Student: How can a nanobody grip a patch of strands and loops where greasy side chains lie among acids, bases and amides? The target is beta-hydroxyacyl-ACP dehydratase from Alistipes, possibly just one domain of it.

Target: MLEGLYTCIARNGDKTRLEADISLNAAHPLFEGHFPGKPVLPGVCQLHIVKELIELHTGRSVNCRSVRELKFLSPIVPPHDILLRINFILNMTDNGIILQGTISTGDVQKTKIKATFV

Starting nanobody: QVQLVESGGGLVQAGGSLRLSCAASESISSLFIIGWFRQAPGPEREFVATINLIENRDYYRNSVKGRFTISRDNAKNTVYLQMNNMKPEDTAVYYCAAVKRVETRRGRAKEYWGQGTQVTVSS

Computed backbone of the complex, before any changes:
């Protein structure tokens, strides 16, 4: 269960842009004992966070239809990575929401993503 | 710019208690998150406890639940960590950290860290 994994502490943007700051809950069971010595935010959890941020931003339910690019440039490791910056460009189309952008900590890009949500 | 100053560290016998303080240069109520992290000998810094002011909830690392208590005094702009029944594995440098909004137009946030205070638990 991913409840309590993160808090969206700021969100901004419009129909073409989604910017957000989120804070990971380092006390979440996912990070204790799951990868001894190296707690890492799994890629599937990152996609789930993106889905939820899109739903918050648009006010409607969506699902990931396709992922054209998902590059894990470096691992997201709490507690060193307690604040994540989300910066996405959105294209609202008849066939869904095409997004691309990054998840970063400070000035370091951690993940690059291109995906379509419907 | 938030400045965070830790105090209260020192040497304690196993089973003993210490209380750490983190004085913030701004009102605690204006922060999103504030709390404690620690680093034992080795490369990894680990979460200990935080107050999440957006959710109005406290969070604890599982290994310190029931032994450590985080609290705040808004009038003094201070967050405390009461550490009871301490164990040798609690030996570390303890850091205070906070997250605050820094750009209202863009909704940006930034994290701030203190200098750390040494806690040593002897057997």
């Amino acid at each position: 269960m991913l409840e309590g994994l993160y808090t969206c502490i700021a969100r901004n943007g419009d129909k073409t842009r989604l910017e957000a700051d989120i804070s990971l809950n380092a006390a979440h069971p996912l990070f204790e004992g799951h990868f001894p010595g190296k707690p890492v935010l799994p890629g599937v959890c990152q996609l789930h966070i993106v889905k939820e941020l899109i739903e918050l931003h648009t006010g409607r339910s969506v699902n990931c239809r396709s992922v054209r690019e998902l590059k894990f440039l470096s691992p997201i490791v709490p507690p060193h990575d307690i604040l994540l910056r989300i910066n996405f460009i959105l294209n609202m189309t008849d066939n869904g929401i095409i997004l691309q952008g990054t998840i970063s900590t400070g000035d370091v890009q951690k993940t690059k993503i291109k995906a379509t949500f419907v | 710019q938030v400045q965070l100053v830790e105090s209260g560290g020192g040497l304690v016998q196993a089973g003993g208690s210490l209380r750490l303080s983190c004085a913030a240069s701004e009102s605690i109520s204006s922060l999103f998150i504030i709390g404690w992290f620690r680093q034992a000998p080795g490369p990894e810094r680990e979460f200990v406890a935080t107050i999440n002011l957006i959710e109005n909830r406290d969070y604890y690392r599982n290994s310190v639940k029931g032994r450590f208590t985080i609290s705040r005094d808004n009038a003094k702009n201070t967050v405390y960590l009461q550490m009871n029944n301490m164990k040798p594995e609690d030996t570390a440098v303890y850091y205070c950290a906070a997250v605050k909004r820094v750009e209202t137009r863009r909704g940006r946030a930034k994290e701030y860290w203190g200098q750390g205070t040494q806690v040593t638990v002897s057997s």

Tutor: It has to cover the greasy parts while finding partners for the polar groups it buries. All structures and binding changes here come from a model's assessment of each variant's interface, not from measurement. Numbering is sequential along each chain rather than by an antibody scheme, and the parent is the best design so far.

Student: Which better describes N52H/E55Q: a stronger predicted binder than the parent, or a weaker one?

Tutor: A much weaker one. In the parent, both CDR2 residues hydrogen-bond to the target's T7, while the variant has no reliable placement. A bulkier ring or the lost charge may upset that arrangement, but we cannot tell which.

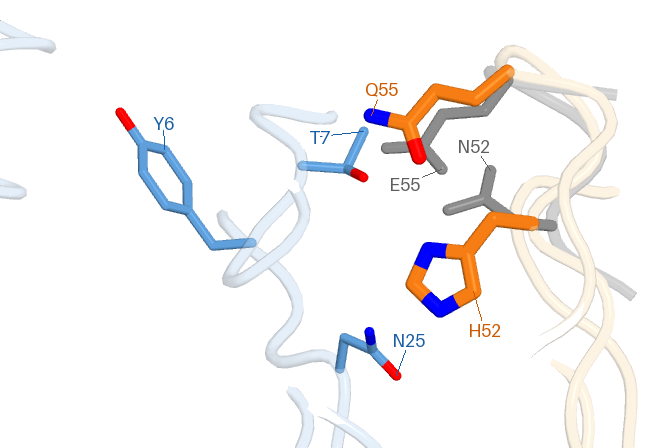
N52H/E55Q beside target Y6, T7 and N25, with old side chains gray, new ones orange and target residues blue. Here and below, any dashes link polar atoms that lie close in one sampled model; the text counts only contacts that most of the models share.

Student: What would you expect V99L/A109L to do to binding?

Tutor: Probably weaken it greatly, and no convincing complex emerges. Both lie in CDR3, where V99 only grazes target I9, I82 and L83. A109 sits against target D21 and L83, with a backbone hydrogen bond to D21, so leucine might crowd that close approach.

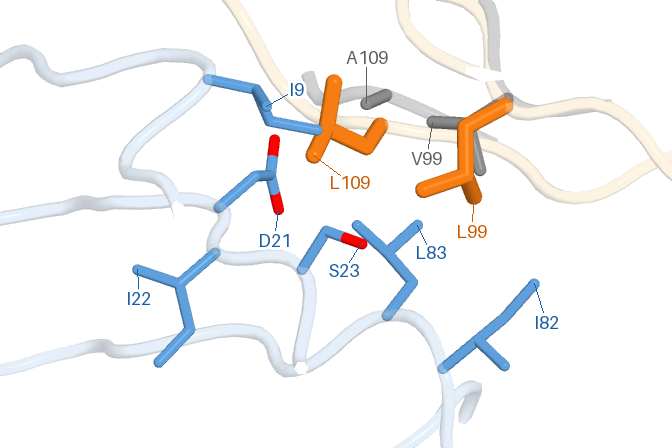
V99L/A109L laid onto the parent's pose, near target I9, D21, I82 and L83.

Student: Is Y59N predicted to bind more strongly?

Tutor: No, it appears to bind more weakly, and its position becomes uncertain. Y59 in CDR2 rests against the target's loop residues N25 and A27. A short, polar asparagine probably cannot cover them as the ring does.

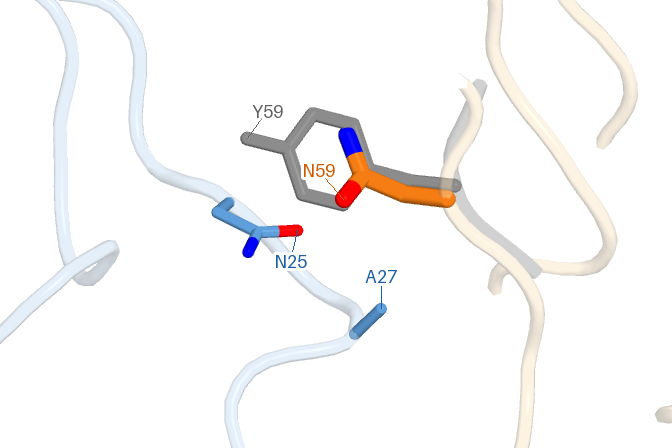
Y59N near target N25 and A27.

Student: If we introduce R101S/E111P, should we expect an improvement?

Tutor: No, expect a steep decline, with no dependable docking. In the parent's CDR3, R101 just brushes target A10, and E111 brushes H80, I82 and L83. Such light contacts explain little, though proline could distort the loop's backbone.

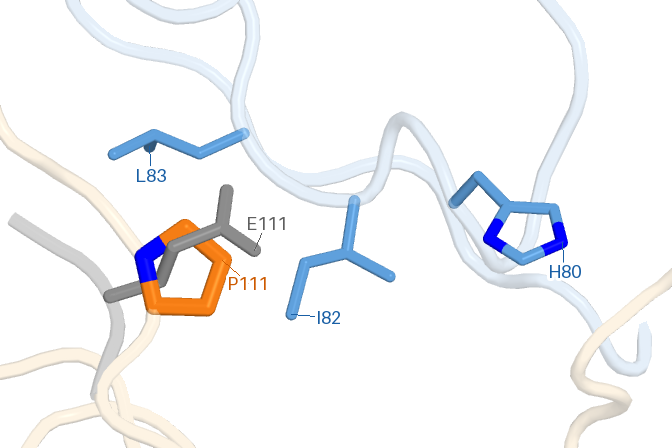
E111P laid onto the parent's pose, near target H80, I82 and L83.

Student: Does I54N/V99I hold onto the target as well as the parent in the model?

Tutor: Yes, and even better, so it becomes the parent. N54 in CDR2 gives up isoleucine's contacts with target T7 and I9, while I99 settles against I9 and L83, which valine only skimmed. The extra carbon plausibly fills a greasy gap, although either replacement could be responsible. Elsewhere, the binder's E55 leaves target T7 and its F32 meets it. The binder's R108 gains a salt bridge to target E19 and a hydrogen bond to N87.

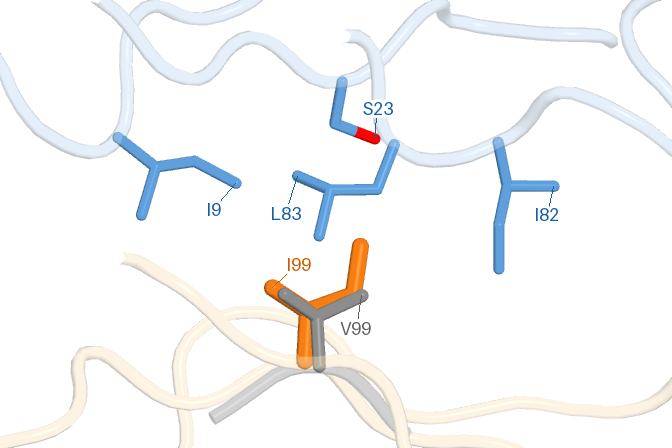
V99I among target I9, S23, I82 and L83.

Student: Say whether Y59H/R108S raises predicted binding.

Tutor: It doesn't; it lowers it sharply and leaves the binding mode unresolved. Y59 again loses its tyrosine ring beside target N25 and A27. In CDR3, R108 reaches target E19, D21 and N87, despite the like charge of nearby R85. Serine has neither that reach nor that charge, so both replacements may contribute.

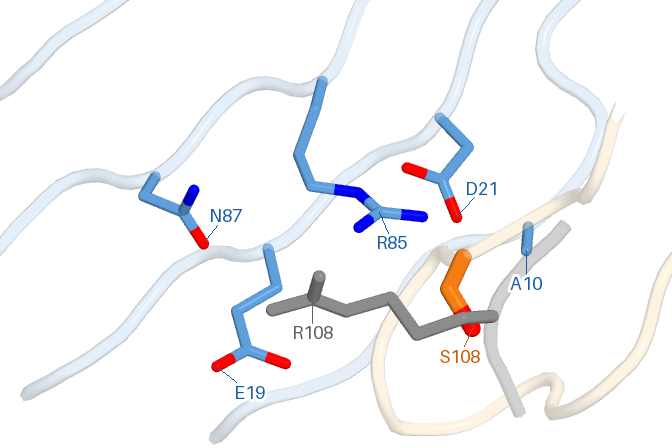
R108S laid onto the parent's pose, near target E19, D21, R85 and N87.

Student: Is I33V a stronger or a weaker predicted binder?

Tutor: A far weaker one, which the model cannot place reliably. I33 in CDR1 makes only glancing contact with target S23, too little to explain this. Perhaps it supports the binder's own loops.

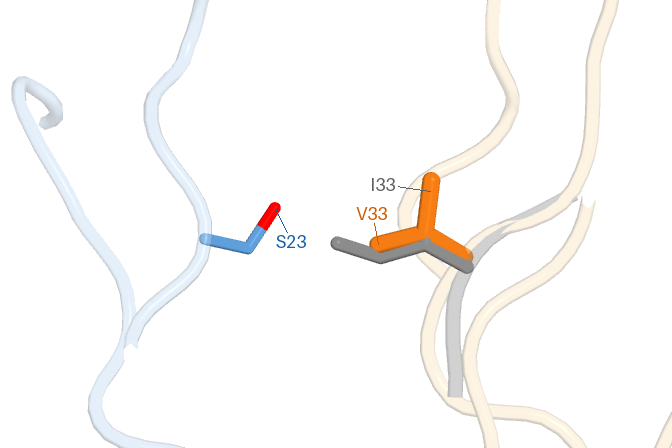
I33V near target S23.

Student: What do you expect R108Y/E111F to do to binding strength?

Tutor: Probably reduce it severely; no trustworthy pose results. Tyrosine cannot reproduce R108's salt bridge to target E19. E111 now lies against target L83, which might seem to invite phenylalanine, but any benefit is invisible in this pair.

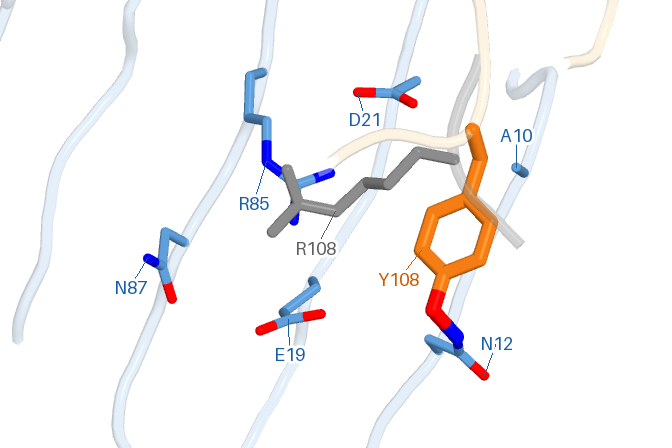
R108Y near target E19, D21, R85 and N87.

Student: Is F32I/R106G predicted to bind more strongly?

Tutor: Yes, it appears to, and both replacements carry forward. I32 in CDR1 keeps phenylalanine's contact with target I9 but drops T7. R106 in CDR3 began with a salt bridge to target E19, but in the parent it only bonds to N12 through its backbone, as glycine also does. The binder's E111 gains a hydrogen bond to the backbone of target L83, while its I99 slips off that residue. Smaller side chains may let the loops settle, but neither replacement earns the credit alone.

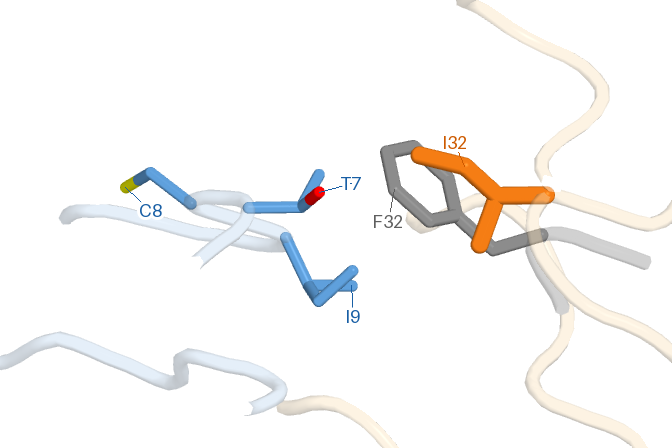
F32I beside target T7, C8 and I9.

Student: Should we expect V102L/G106P to improve the binder?

Tutor: No, expect a large decline. L102 in CDR3 loses valine's contact with target A10. P106 touches target A10, R11, N12, E19 and A20, and the binder's R101 gains a hydrogen bond to the backbone of target I9. However, positions 106 and 107 lose their backbone bonds to target N12, and R108 and A109 no longer rest against target D21. Proline is rigid and lacks a backbone NH, so it may force a poorer fit despite touching more.

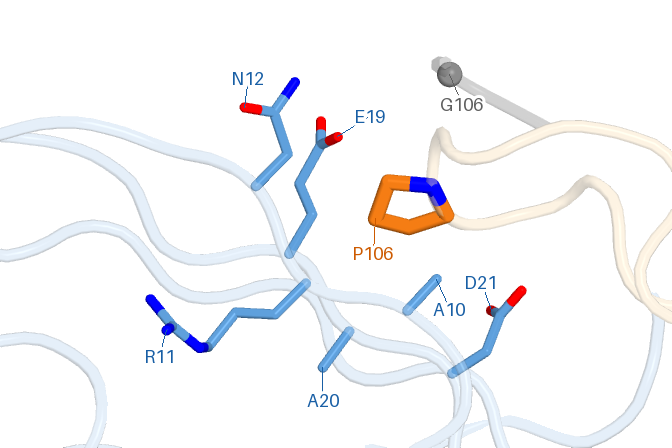
G106P near target A10, N12, E19 and D21, with the old binder laid onto the new pose.

Student: Is I33L/G107F predicted to hold on as well as before?

Tutor: No, far less well, and without a credible placement. I33 only skims target I9 and S23, whereas G107 in CDR3 bonds through its backbone to target N12. A phenyl ring may not fit there, though position 33 has already proved sensitive by itself.

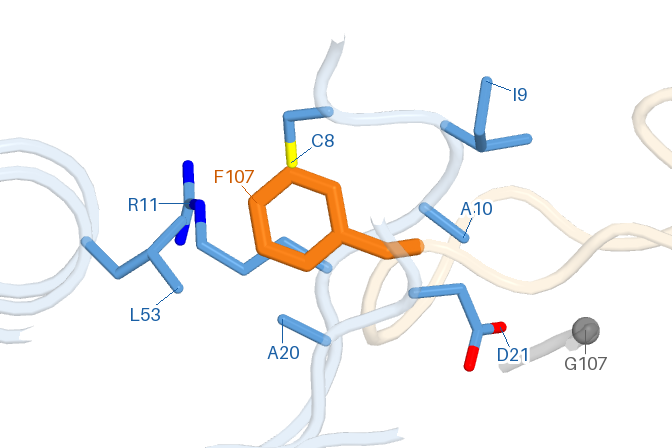
G107F laid onto the parent's pose, near target I9, A10, A20 and D21.

Student: Does A109D raise binding in the model?

Tutor: It doesn't; binding falls steeply and the docking becomes uncertain. A109 nestles against target I9, D21 and L83, and its backbone hydrogen-bonds to D21 and R85. Aspartate would probably bury a negative charge between greasy residues and next to another acid.

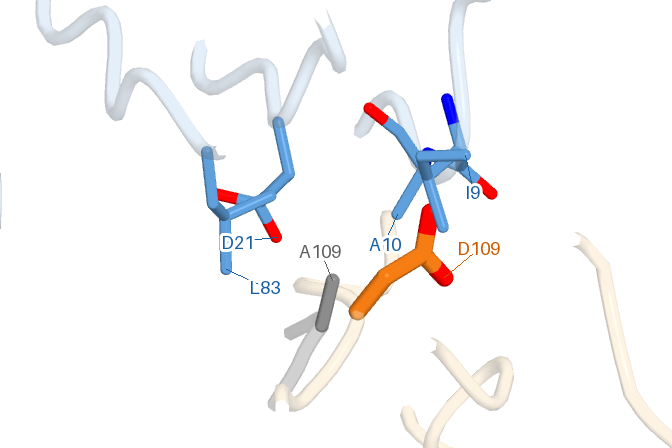
A109D laid onto the parent's pose, near target I9, A10, D21 and L83.

Student: Which describes I32M/R108T: stronger predicted binding, or weaker?

Tutor: Much weaker. M32 keeps the contact with target I9. R108 forms salt bridges with target E19 and D21 and hydrogen-bonds to N87 and the backbone of A20, whereas T108 merely brushes D21 and R85. The binder's A109 also loses its backbone bond to target R85. Losing arginine is the likelier cause, though it isn't isolated.

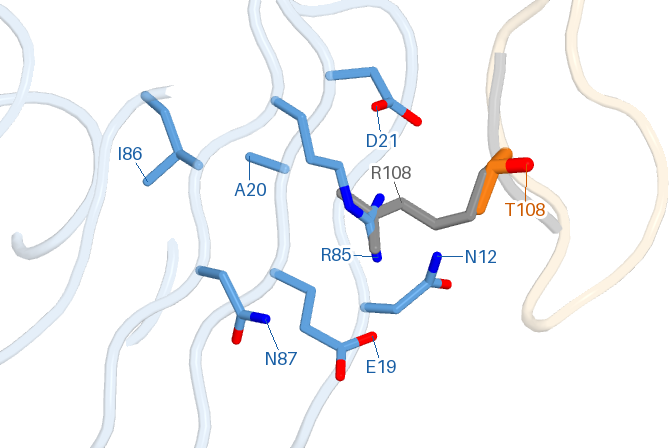
R108T near target E19, A20, D21, R85 and N87.

Student: What would you expect I32A to do to binding?

Tutor: Probably strengthen it, so it becomes the parent. Alanine scarcely reaches target I9, which isoleucine leaned on. The binder's I99 regains target L83, while its E111 loses the hydrogen bond to that residue's backbone. Less bulk in CDR1 may let CDR3 sit better.

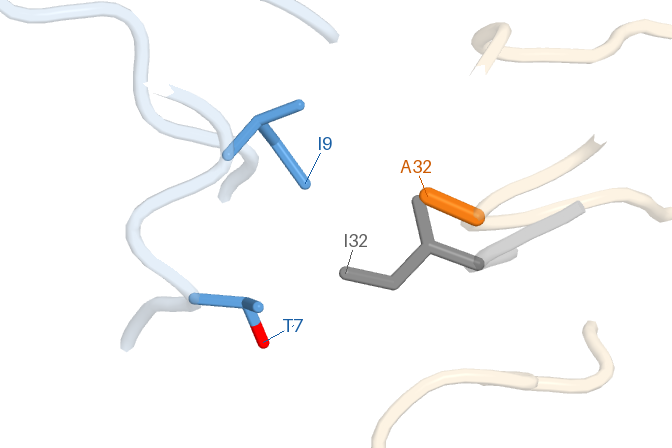
I32A near target T7 and I9.

Student: Is R101K predicted to bind more strongly?

Tutor: No, it appears comparable, and the parent keeps R101. Neither side chain makes lasting contact with the target, and both are positive, which may be why the exchange matters little.

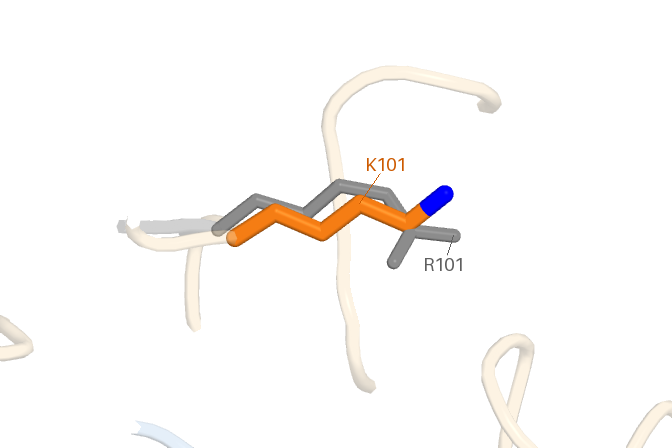
R101K, with no target residue close enough to be drawn.

Student: Which design is best overall?

Tutor: The one carrying F32A/I54N/V99I/R106G. It is predicted to bind far better than the start, with a confidently modelled interface.

Final nanobody: QVQLVESGGGLVQAGGSLRLSCAASESISSLAIIGWFRQAPGPEREFVATINLNENRDYYRNSVKGRFTISRDNAKNTVYLQMNNMKPEDTAVYYCAAIKRVETRGGRAKEYWGQGTQVTVSS

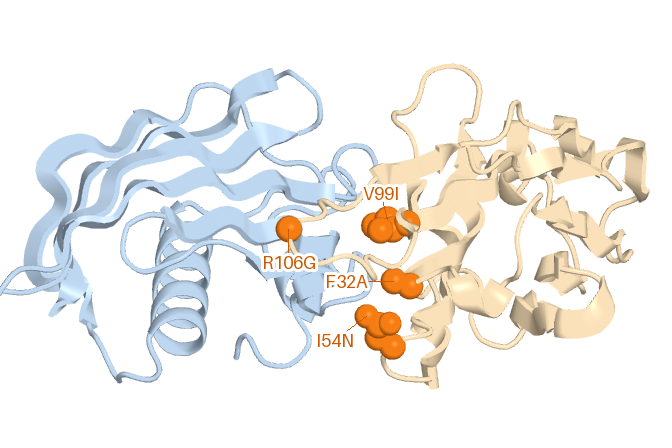
The final complex, with the target pale blue, the binder pale orange and side chains that differ from the start as orange spheres.

Student: So what does this target want from a binder?

Tutor: The predictions favor a CDR3 that fits closely against its strands. That means a long, positive arginine at 108 for target E19, D21 and N87, and a small, neutral alanine at 109 whose backbone bonds to D21 and R85. Glycines at 106 and 107 offer their backbones to target N12, V102 covers A10, and I99 meets the greasy I9, I82 and L83.

Around this, the favored design has a small residue at 32 and retains I33, N52 for target T7, and Y59's ring for N25 and A27. Its framework aromatics also contribute, untested by replacement: F37 and W113 against target I82, and F47 against A26 and A27.

The predictions argue against an acid at 109, valine at 33 and asparagine at 59. From paired replacements only, they also discourage losing R108, putting proline at 106 or 111, and adding bulk at 107 or 109.